How does an antibody grip a surface where acidic side chains sit right beside hydrophobic ones? Burying the greasy parts pays, but any charge buried along with them loses its water and needs a new partner. That is the problem posed by our site, a stretch of helices and loops on a HalOD1 output domain-containing protein from Haloferacaceae.

Here is the target: MKRAQPDGISDSATASSGTTFDFDPGRETIVVDVVEAVSAIAGVEAQQFEPRLYEAIDPDALTRLIQSGGDGVSVSFELGEYQVTVRGRGEIEVADL

And here is the starting antibody Fv: VH: QVQLQESGPGLVAPSQSLSITCTVSGFSLTSYGVNWVRQPPGKGLEWLGMIWSDGDTAYNSALKSRLSISKDNSKSQVFLKMNSLHTDDTARYYCARDNFGRFDYWGQGTTLTVSS VL: DIVLTQSPASLSASVGETVTITCRASGNVQMLLAWYQQKQGKSPQLLVYYGDRLADGVPSRFSGSGSGTQYSLKINSLQPDDFGSYYCQHSGRLPFTFGGGTKLEIK

Backbone model:
């Protein structure tokens, strides 16, 4: 079972088993960065993941929160078959649901 | 090798309905969505709507009440239906493959003329 | 609905010149903005997506830039084959919309 990868049992934020991607939270590219991170995990350019980000989370709200929050802010939501976590310190994590 | 091709009636009377078929090859409709776009003579491009790989649809706000998009995955076909045609619906109609909101392959388009 | 306003609506230029076409959105499209070229009598072709990414096979003399509500397409060293119409399109929310187009004519 993968519940132990990583084995962090803290308050949730450290129990992730997903793949992380860096991004620049000061740029207005957060939405593109999320789409690209999920696409990289979905893994098949010929079978493009069809993210409906605007159905999963308000893109404007996500951008404003990440840009205005400190390094400790974190937003999690489901997109397709994945859980996506965007962190104010410039990290996007994509994990299987 | 990715190809899309539209086929339709060419000429239709006002108040009738339009049905245009987009036949695709080189990709699966279970992996990619398809957009519909029209262009009146001498004018710009107008997005009509789309169907996603899972069969959900979205439509142009102004045309939503008259439009229906559907597909048959096994036949590699996407269908555009438009009811209550007006002469203003005269245009070239395109289908285009959706790739994360960008339209990377287009058909050649088919012309619809709405005239008495 | 987001309105995309292209400027200029038309322009004339000579082979070898550099031109810039702009696209202004009425709301933030989050870099989910594409540019298309349509040559006379042909279907549109994707040039740029995500604001500044070149589509496969597009010459590097084309470039996109911008963010938020303001975007540009730049064409360096115009070639005879570059004359035609250019459209921006967003996918930042539903419905998707196109700009009104820019017609680029040979001077």

The structures and outcomes I describe are all model predictions, untested by experiment. Residues are numbered sequentially along each chain, with no antibody numbering scheme. Each trial mutates the best design so far, which I call the baseline.

We begin in CDR-L3 with light-chain Leu94Tyr, where the leucine has no steady contact with the target. Once evaluated, this binder is predicted to bind more strongly than the baseline, and it takes over that role. The tyrosine lies against the target's Tyr54 and Glu55 and hydrogen bonds to the glutamate, while light-chain Phe96 also reaches Tyr54. Putting an idle position to work probably outweighs the contacts lost at the target's Gln47 and Val32.

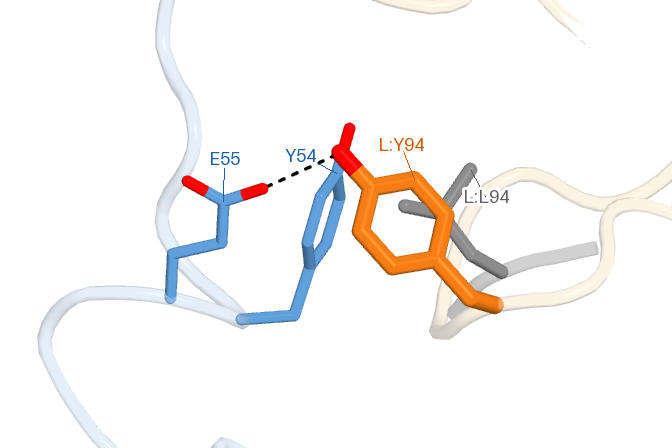
Light-chain Leu94Tyr beside target Tyr54 and Glu55, with the old side chain gray, the new one orange and target residues blue. These views use one predicted model apiece and draw its polar contacts as dashes; the description keeps to bonds found in a majority of the models.

Next come heavy-chain Phe100Gln and light-chain Gly92Asn together. The phenylalanine, in CDR-H3, rests against the target's Ser39, Phe49 and Pro51; the glycine only grazes Tyr54 and Pro59. The predicted binding verdict: improved, so both are carried forward. Gln100 hydrogen bonds to Ser39 and still touches Pro51, whereas Asn92 stays peripheral. An amide may suit the serine hydroxyl better than a ring does, but this trial cannot separate the mutations.

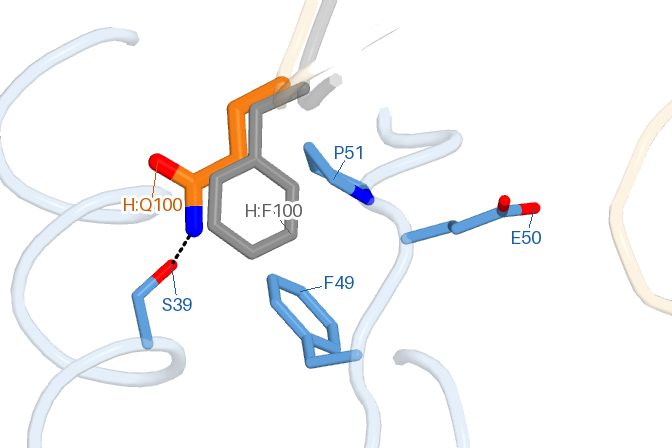
Heavy-chain Phe100Gln with target Ser39, Phe49, Glu50 and Pro51.

In CDR-L2, light-chain Arg53His replaces an arginine that forms a salt bridge with the target's Glu36. The way I read the prediction, this is a loss for binding, and the arginine stays. Histidine manages a hydrogen bond to Glu36, but being shorter and mostly neutral, it is probably a poorer partner for the carboxylate.

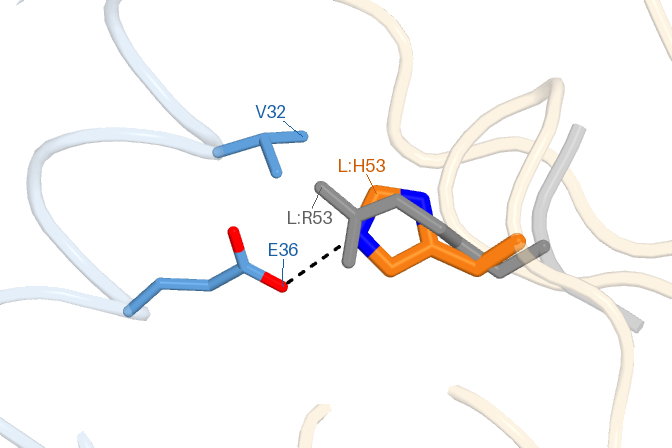
Light-chain Arg53His with target Val32 and Glu36.

Heavy-chain Asp54Ser, in CDR-H2, alters a salt bridge to the target's Arg52. This binder is expected to bind more weakly than the baseline, so we keep aspartate. Serine hydrogen bonds to Arg52 but cannot offset its charge, which likely matters. Light-chain Tyr94 also loses its bond to Glu55, and heavy-chain Ser31 its contact with Gln48.

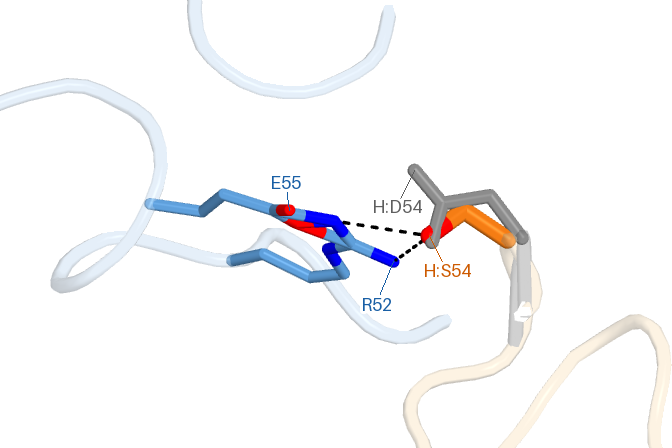
Heavy-chain Asp54Ser with target Arg52 and Glu55, the old binder laid onto the new pose.

Close by is heavy-chain Trp52Gly, where the indole lies against the target's Glu50 and Arg52. The computed verdict on binding: greatly worsened, and the tryptophan stays. The variant cannot be placed on the target with confidence, so I can only infer that the broad ring supports those long side chains and glycine leaves a gap.

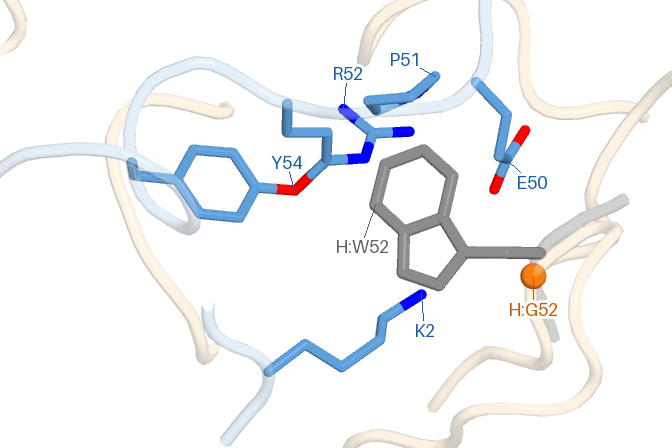
Heavy-chain Trp52Gly with target Glu50, Pro51, Arg52 and Tyr54.

Now take heavy-chain Ser53Gly with light-chain Tyr50Met. The serine hydrogen bonds to the target's Glu50 through both backbone and side chain, and the tyrosine covers Val32 and Glu36. As I see it, the prediction is a large loss for binding, and neither is kept. Glycine retains only the backbone bond, while methionine touches the same residues as tyrosine. The missing hydroxyl on the heavy chain, the missing ring on the light chain, or both could be responsible.

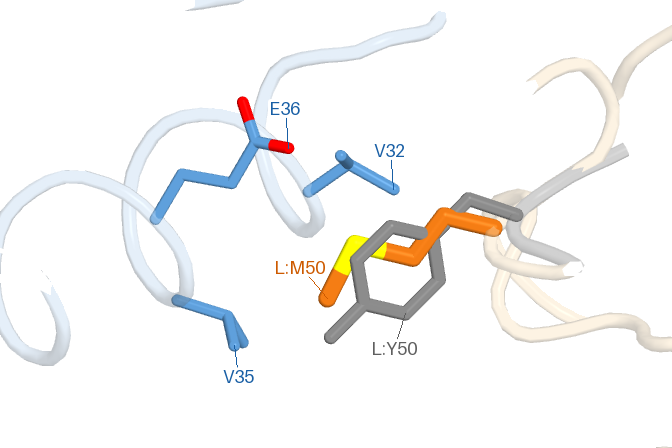
Light-chain Tyr50Met with target Val32, Val35 and Glu36.

Light-chain Arg53Lys returns us to the salt bridge with the target's Glu36. This binder is predicted to bind more weakly than the baseline and is set aside. Lysine still makes the bridge, although heavy-chain Ser31 loses touch with Gln48. Charge alone seems insufficient; arginine's flat guanidinium may meet the carboxylate with better geometry than lysine or histidine can.

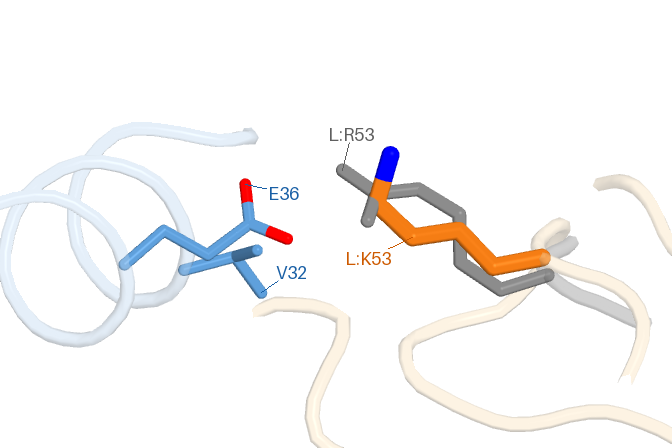
Light-chain Arg53Lys with target Val32 and Glu36.

In CDR-L1 we try light-chain Gln30His. The glutamine touches the target's Val31 and hydrogen bonds to Asp60 and Thr63. The modelled binding verdict: improved, giving a new baseline. Histidine preserves those bonds and settles against Val31, Pro59, Asp60 and Thr63. A polar ring plausibly serves both characters of this patch, enough to offset heavy-chain Gln100 leaving Pro51 and heavy-chain Asp98 approaching the like-charged Glu50.

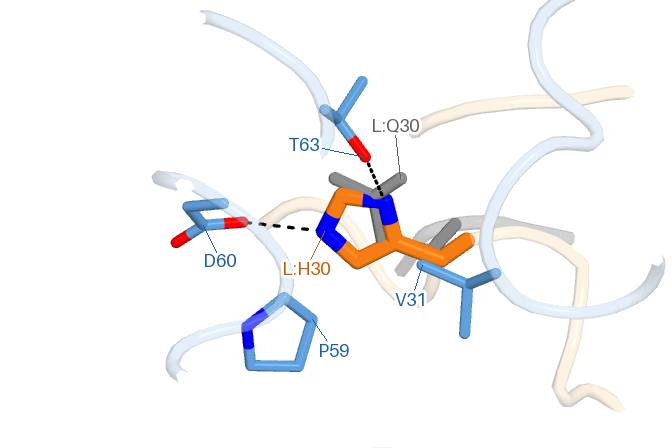
Light-chain Gln30His with target Val31, Pro59, Asp60 and Thr63.

Heavy-chain Thr30Val comes paired with light-chain Asn92Arg. The threonine makes a backbone hydrogen bond with the target's Gln47, and the asparagine brushes Tyr54 and Pro59. To my eye, the prediction is a non-event for binding, so the baseline stands. Arg92 contacts Pro59 and forms a salt bridge with Asp60, while Val30 has no steady contact. The effects may cancel, or both may be small.

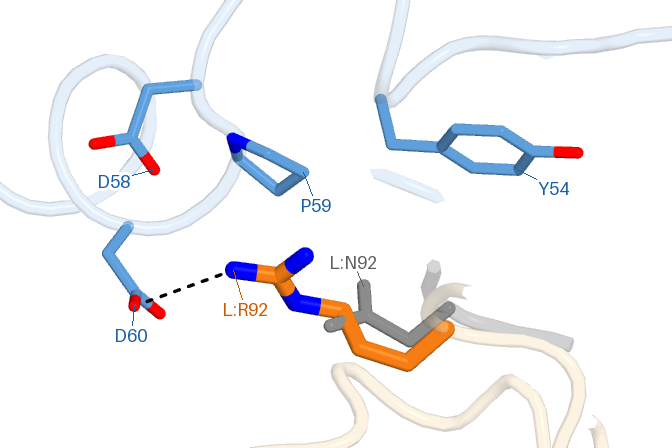
Light-chain Asn92Arg with target Tyr54, Asp58, Pro59 and Asp60.

Light-chain Met31Gly removes a side chain that skims the target's Glu28, Thr29 and Val32. On evaluation, this binder is expected to bind more weakly than the baseline, and methionine stays. Glycine just grazes Val32, and light-chain Ser67 loses contact with Glu28. Such faint contacts explain little; perhaps glycine also loosens the loop carrying light-chain His30.

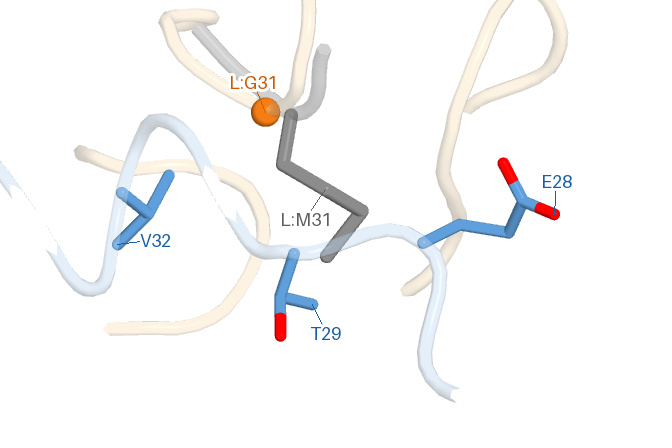
Light-chain Met31Gly with target Glu28, Thr29 and Val32.

With light-chain Tyr94Pro, we replace the ring that touches the target's Tyr54 and hydrogen bonds to Glu55. The predicted verdict on binding: improved, and proline enters the baseline. It keeps the Tyr54 contact without the hydrogen bond, and heavy-chain Gln100 is back against Pro51. What tyrosine and proline share, and leucine lacked, is contact with Tyr54; proline may add to that by stiffening the loop.

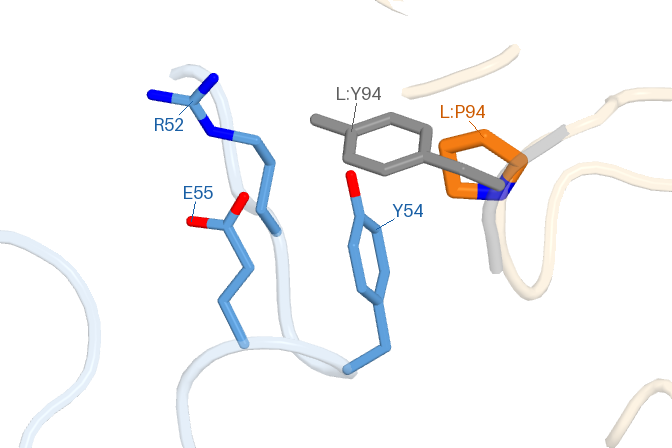
Light-chain Tyr94Pro with target Arg52, Tyr54 and Glu55.

Consider light-chain Leu32Arg together with light-chain Tyr50Trp. The leucine sits against the target's Val31, the tyrosine against Val32 and Glu36. My reading of the model is a large loss for binding, so both are dropped. No reliable bound arrangement emerges. A charge beside the valines could be costly, as could a bulkier ring, but I cannot apportion the blame.

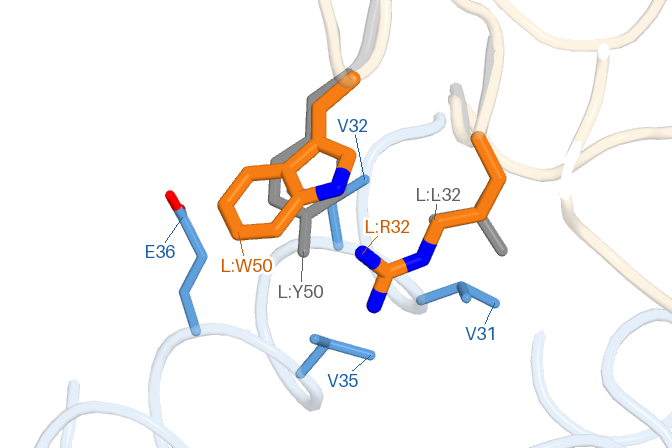
Light-chain Leu32Arg and Tyr50Trp with target Val31, Val32, Val35 and Glu36, the variant laid onto the earlier design's pose.

Light-chain Leu32Ala and light-chain Arg53Asp change that Val31 contact and the Glu36 salt bridge at once. This binder is computed to bind more weakly than the baseline, and neither is retained. Alanine scarcely reaches the target's Val32. Asp53 pairs with the target's Arg3 instead of Glu36, and light-chain Asp52 picks up Met1. These contacts near the target's N-terminus apparently do not repay what is given up on the helix.

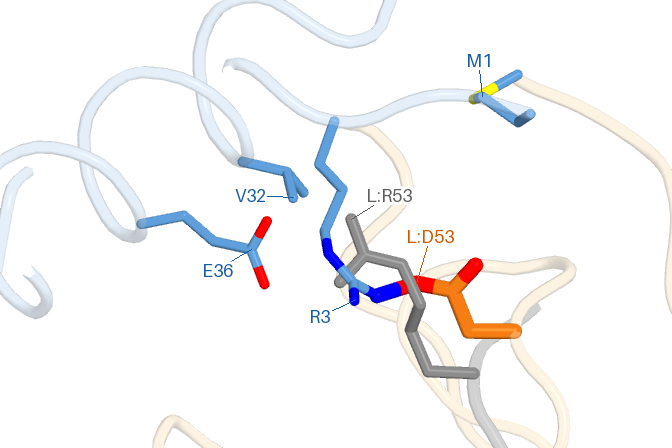
Light-chain Arg53Asp with target Met1, Arg3, Val32 and Glu36.

Light-chain Asn92Gly restores the starting residue where asparagine lightly touches the target's Tyr54 and Pro59. The predicted binding verdict: steady, so asparagine remains. Glycine merely brushes Tyr54. This suggests that the earlier paired gain came mainly from heavy-chain Phe100Gln, although the surrounding design has changed since.

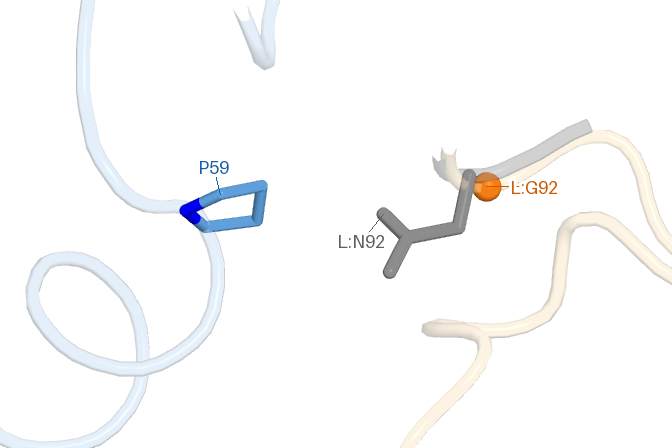
Light-chain Asn92Gly with target Pro59.

Light-chain Leu32Tyr changes, on its own, the leucine against the target's Val31. The way I see it, this is a predicted loss for binding, and leucine stays. Tyrosine touches both Val31 and Val32, and light-chain Asp52 gains a salt bridge to Arg27, though light-chain Ser67 leaves Glu28. The contacts do not clearly explain the loss. A medium aliphatic side chain may simply fit best, which would also agree with the alanine and arginine variants.

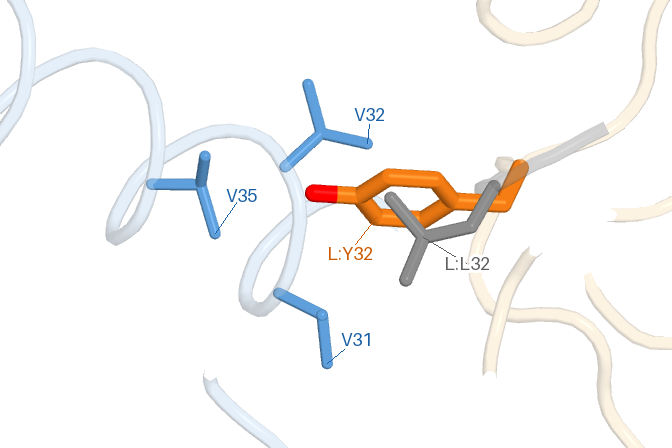
Light-chain Leu32Tyr with target Val31, Val32 and Val35.

Then we have heavy-chain Ser31Asn with light-chain Asn92Phe. The serine touches the target's Gln48, and the asparagine sits at the fringe of Tyr54 and Pro59. This binder is expected to bind about as strongly as the baseline, which we keep. Asn31 makes a backbone hydrogen bond with Gln48 and Phe92 leans on Pro59, but light-chain His30 loses its bond to Thr63. It looks like an even trade.

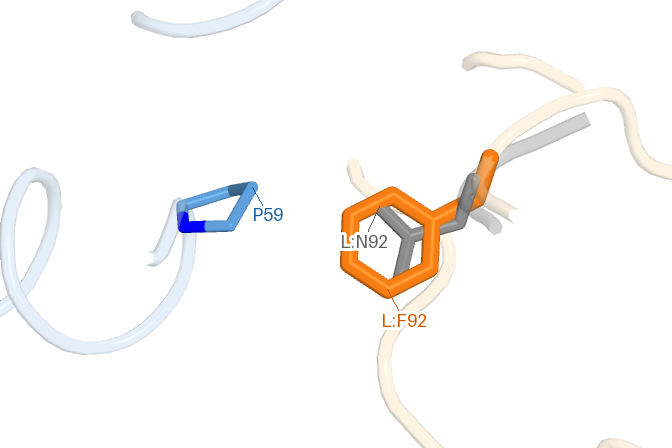
Light-chain Asn92Phe with target Pro59.

Heavy-chain Asp98Asn concerns a CDR-H3 carboxylate lying close to the target's Glu50, another negative charge. The computed binding verdict: steady, leaving aspartate in place. Asparagine turns the like-charge pairing into a hydrogen bond, which sounds attractive. The contacts do not tell us why no benefit follows; perhaps the repulsion is mild to begin with.

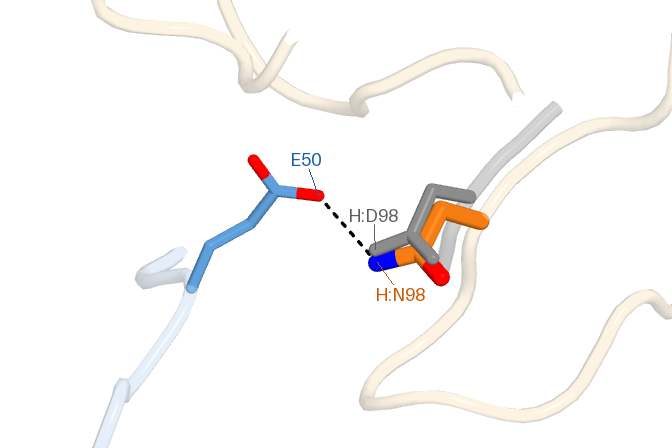
Heavy-chain Asp98Asn with target Glu50.

Heavy-chain Ser31Leu and heavy-chain Tyr32Phe both lie in CDR-H1, where the serine touches the target's Gln48 and the tyrosine grazes Glu50. I read this pair as a predicted non-event for binding, and the baseline is unchanged. Both new side chains only skim Glu50, so this edge of the interface probably contributes little.

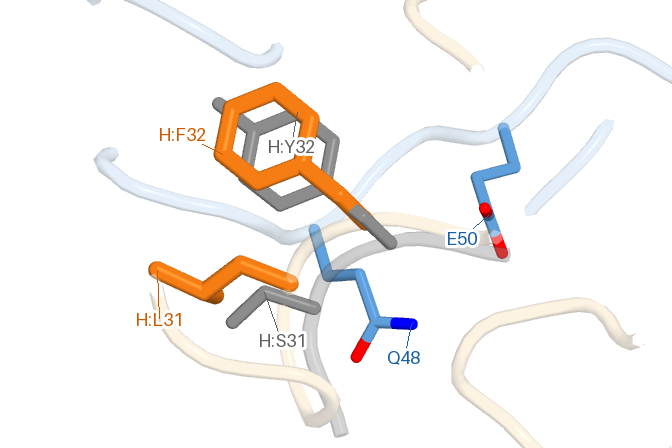
Heavy-chain Ser31Leu and Tyr32Phe with target Gln48 and Glu50.

The best design overall is therefore the one from the Tyr94Pro trial. It carries heavy-chain Phe100Gln and light-chain Gln30His, Gly92Asn and Leu94Pro relative to the start. It is predicted to bind far better than the starting antibody, with a confidently modelled interface.

Here is its sequence: VH: QVQLQESGPGLVAPSQSLSITCTVSGFSLTSYGVNWVRQPPGKGLEWLGMIWSDGDTAYNSALKSRLSISKDNSKSQVFLKMNSLHTDDTARYYCARDNQGRFDYWGQGTTLTVSS VL: DIVLTQSPASLSASVGETVTITCRASGNVHMLLAWYQQKQGKSPQLLVYYGDRLADGVPSRFSGSGSGTQYSLKINSLQPDDFGSYYCQHSNRPPFTFGGGTKLEIK

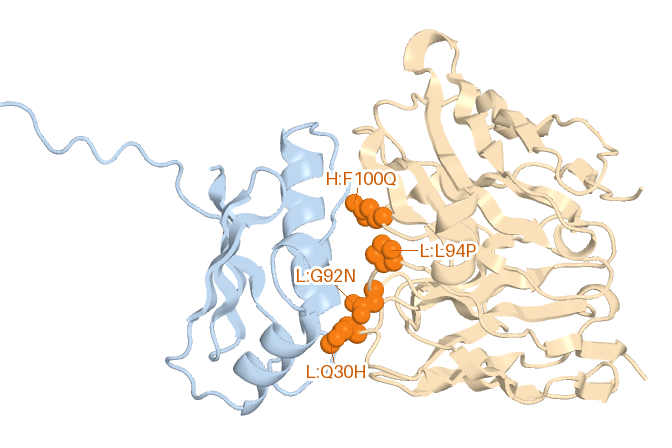
The final complex, with the target pale blue, the binder pale orange and side chains that differ from the start as orange spheres.

So what does this target want? At its Glu50 and Arg52 loop, the predictions favor a broad aromatic at heavy-chain 52 and a carboxylate at heavy-chain 54, with heavy-chain Ser53 hydrogen bonding to Glu50 and heavy-chain Asp56 also pairing with Arg52. At Ser39, they appear to favor an amide at heavy-chain 100.

From the light chain, they favor a hydrogen-bonding ring, histidine, at 30 for the patch around Asp60 and Thr63, leucine at 32 against Val31, arginine specifically at 53 for Glu36, and proline at 94 against Tyr54. Light-chain Tyr50 also looks worth keeping, though it was only ever changed alongside another residue. Light-chain 92 and heavy-chain 31, 32 and 98 seem tolerant of the substitutions tried.

The predictions argue against stripping heavy-chain Trp52 or light-chain Met31 down to glycine, trading the salt bridges at Arg52 and Glu36 for neutral hydrogen bonds, and crowding the valines with larger side chains. They also caution against assuming that an added contact will strengthen binding, because here its fit seems to matter more than its presence.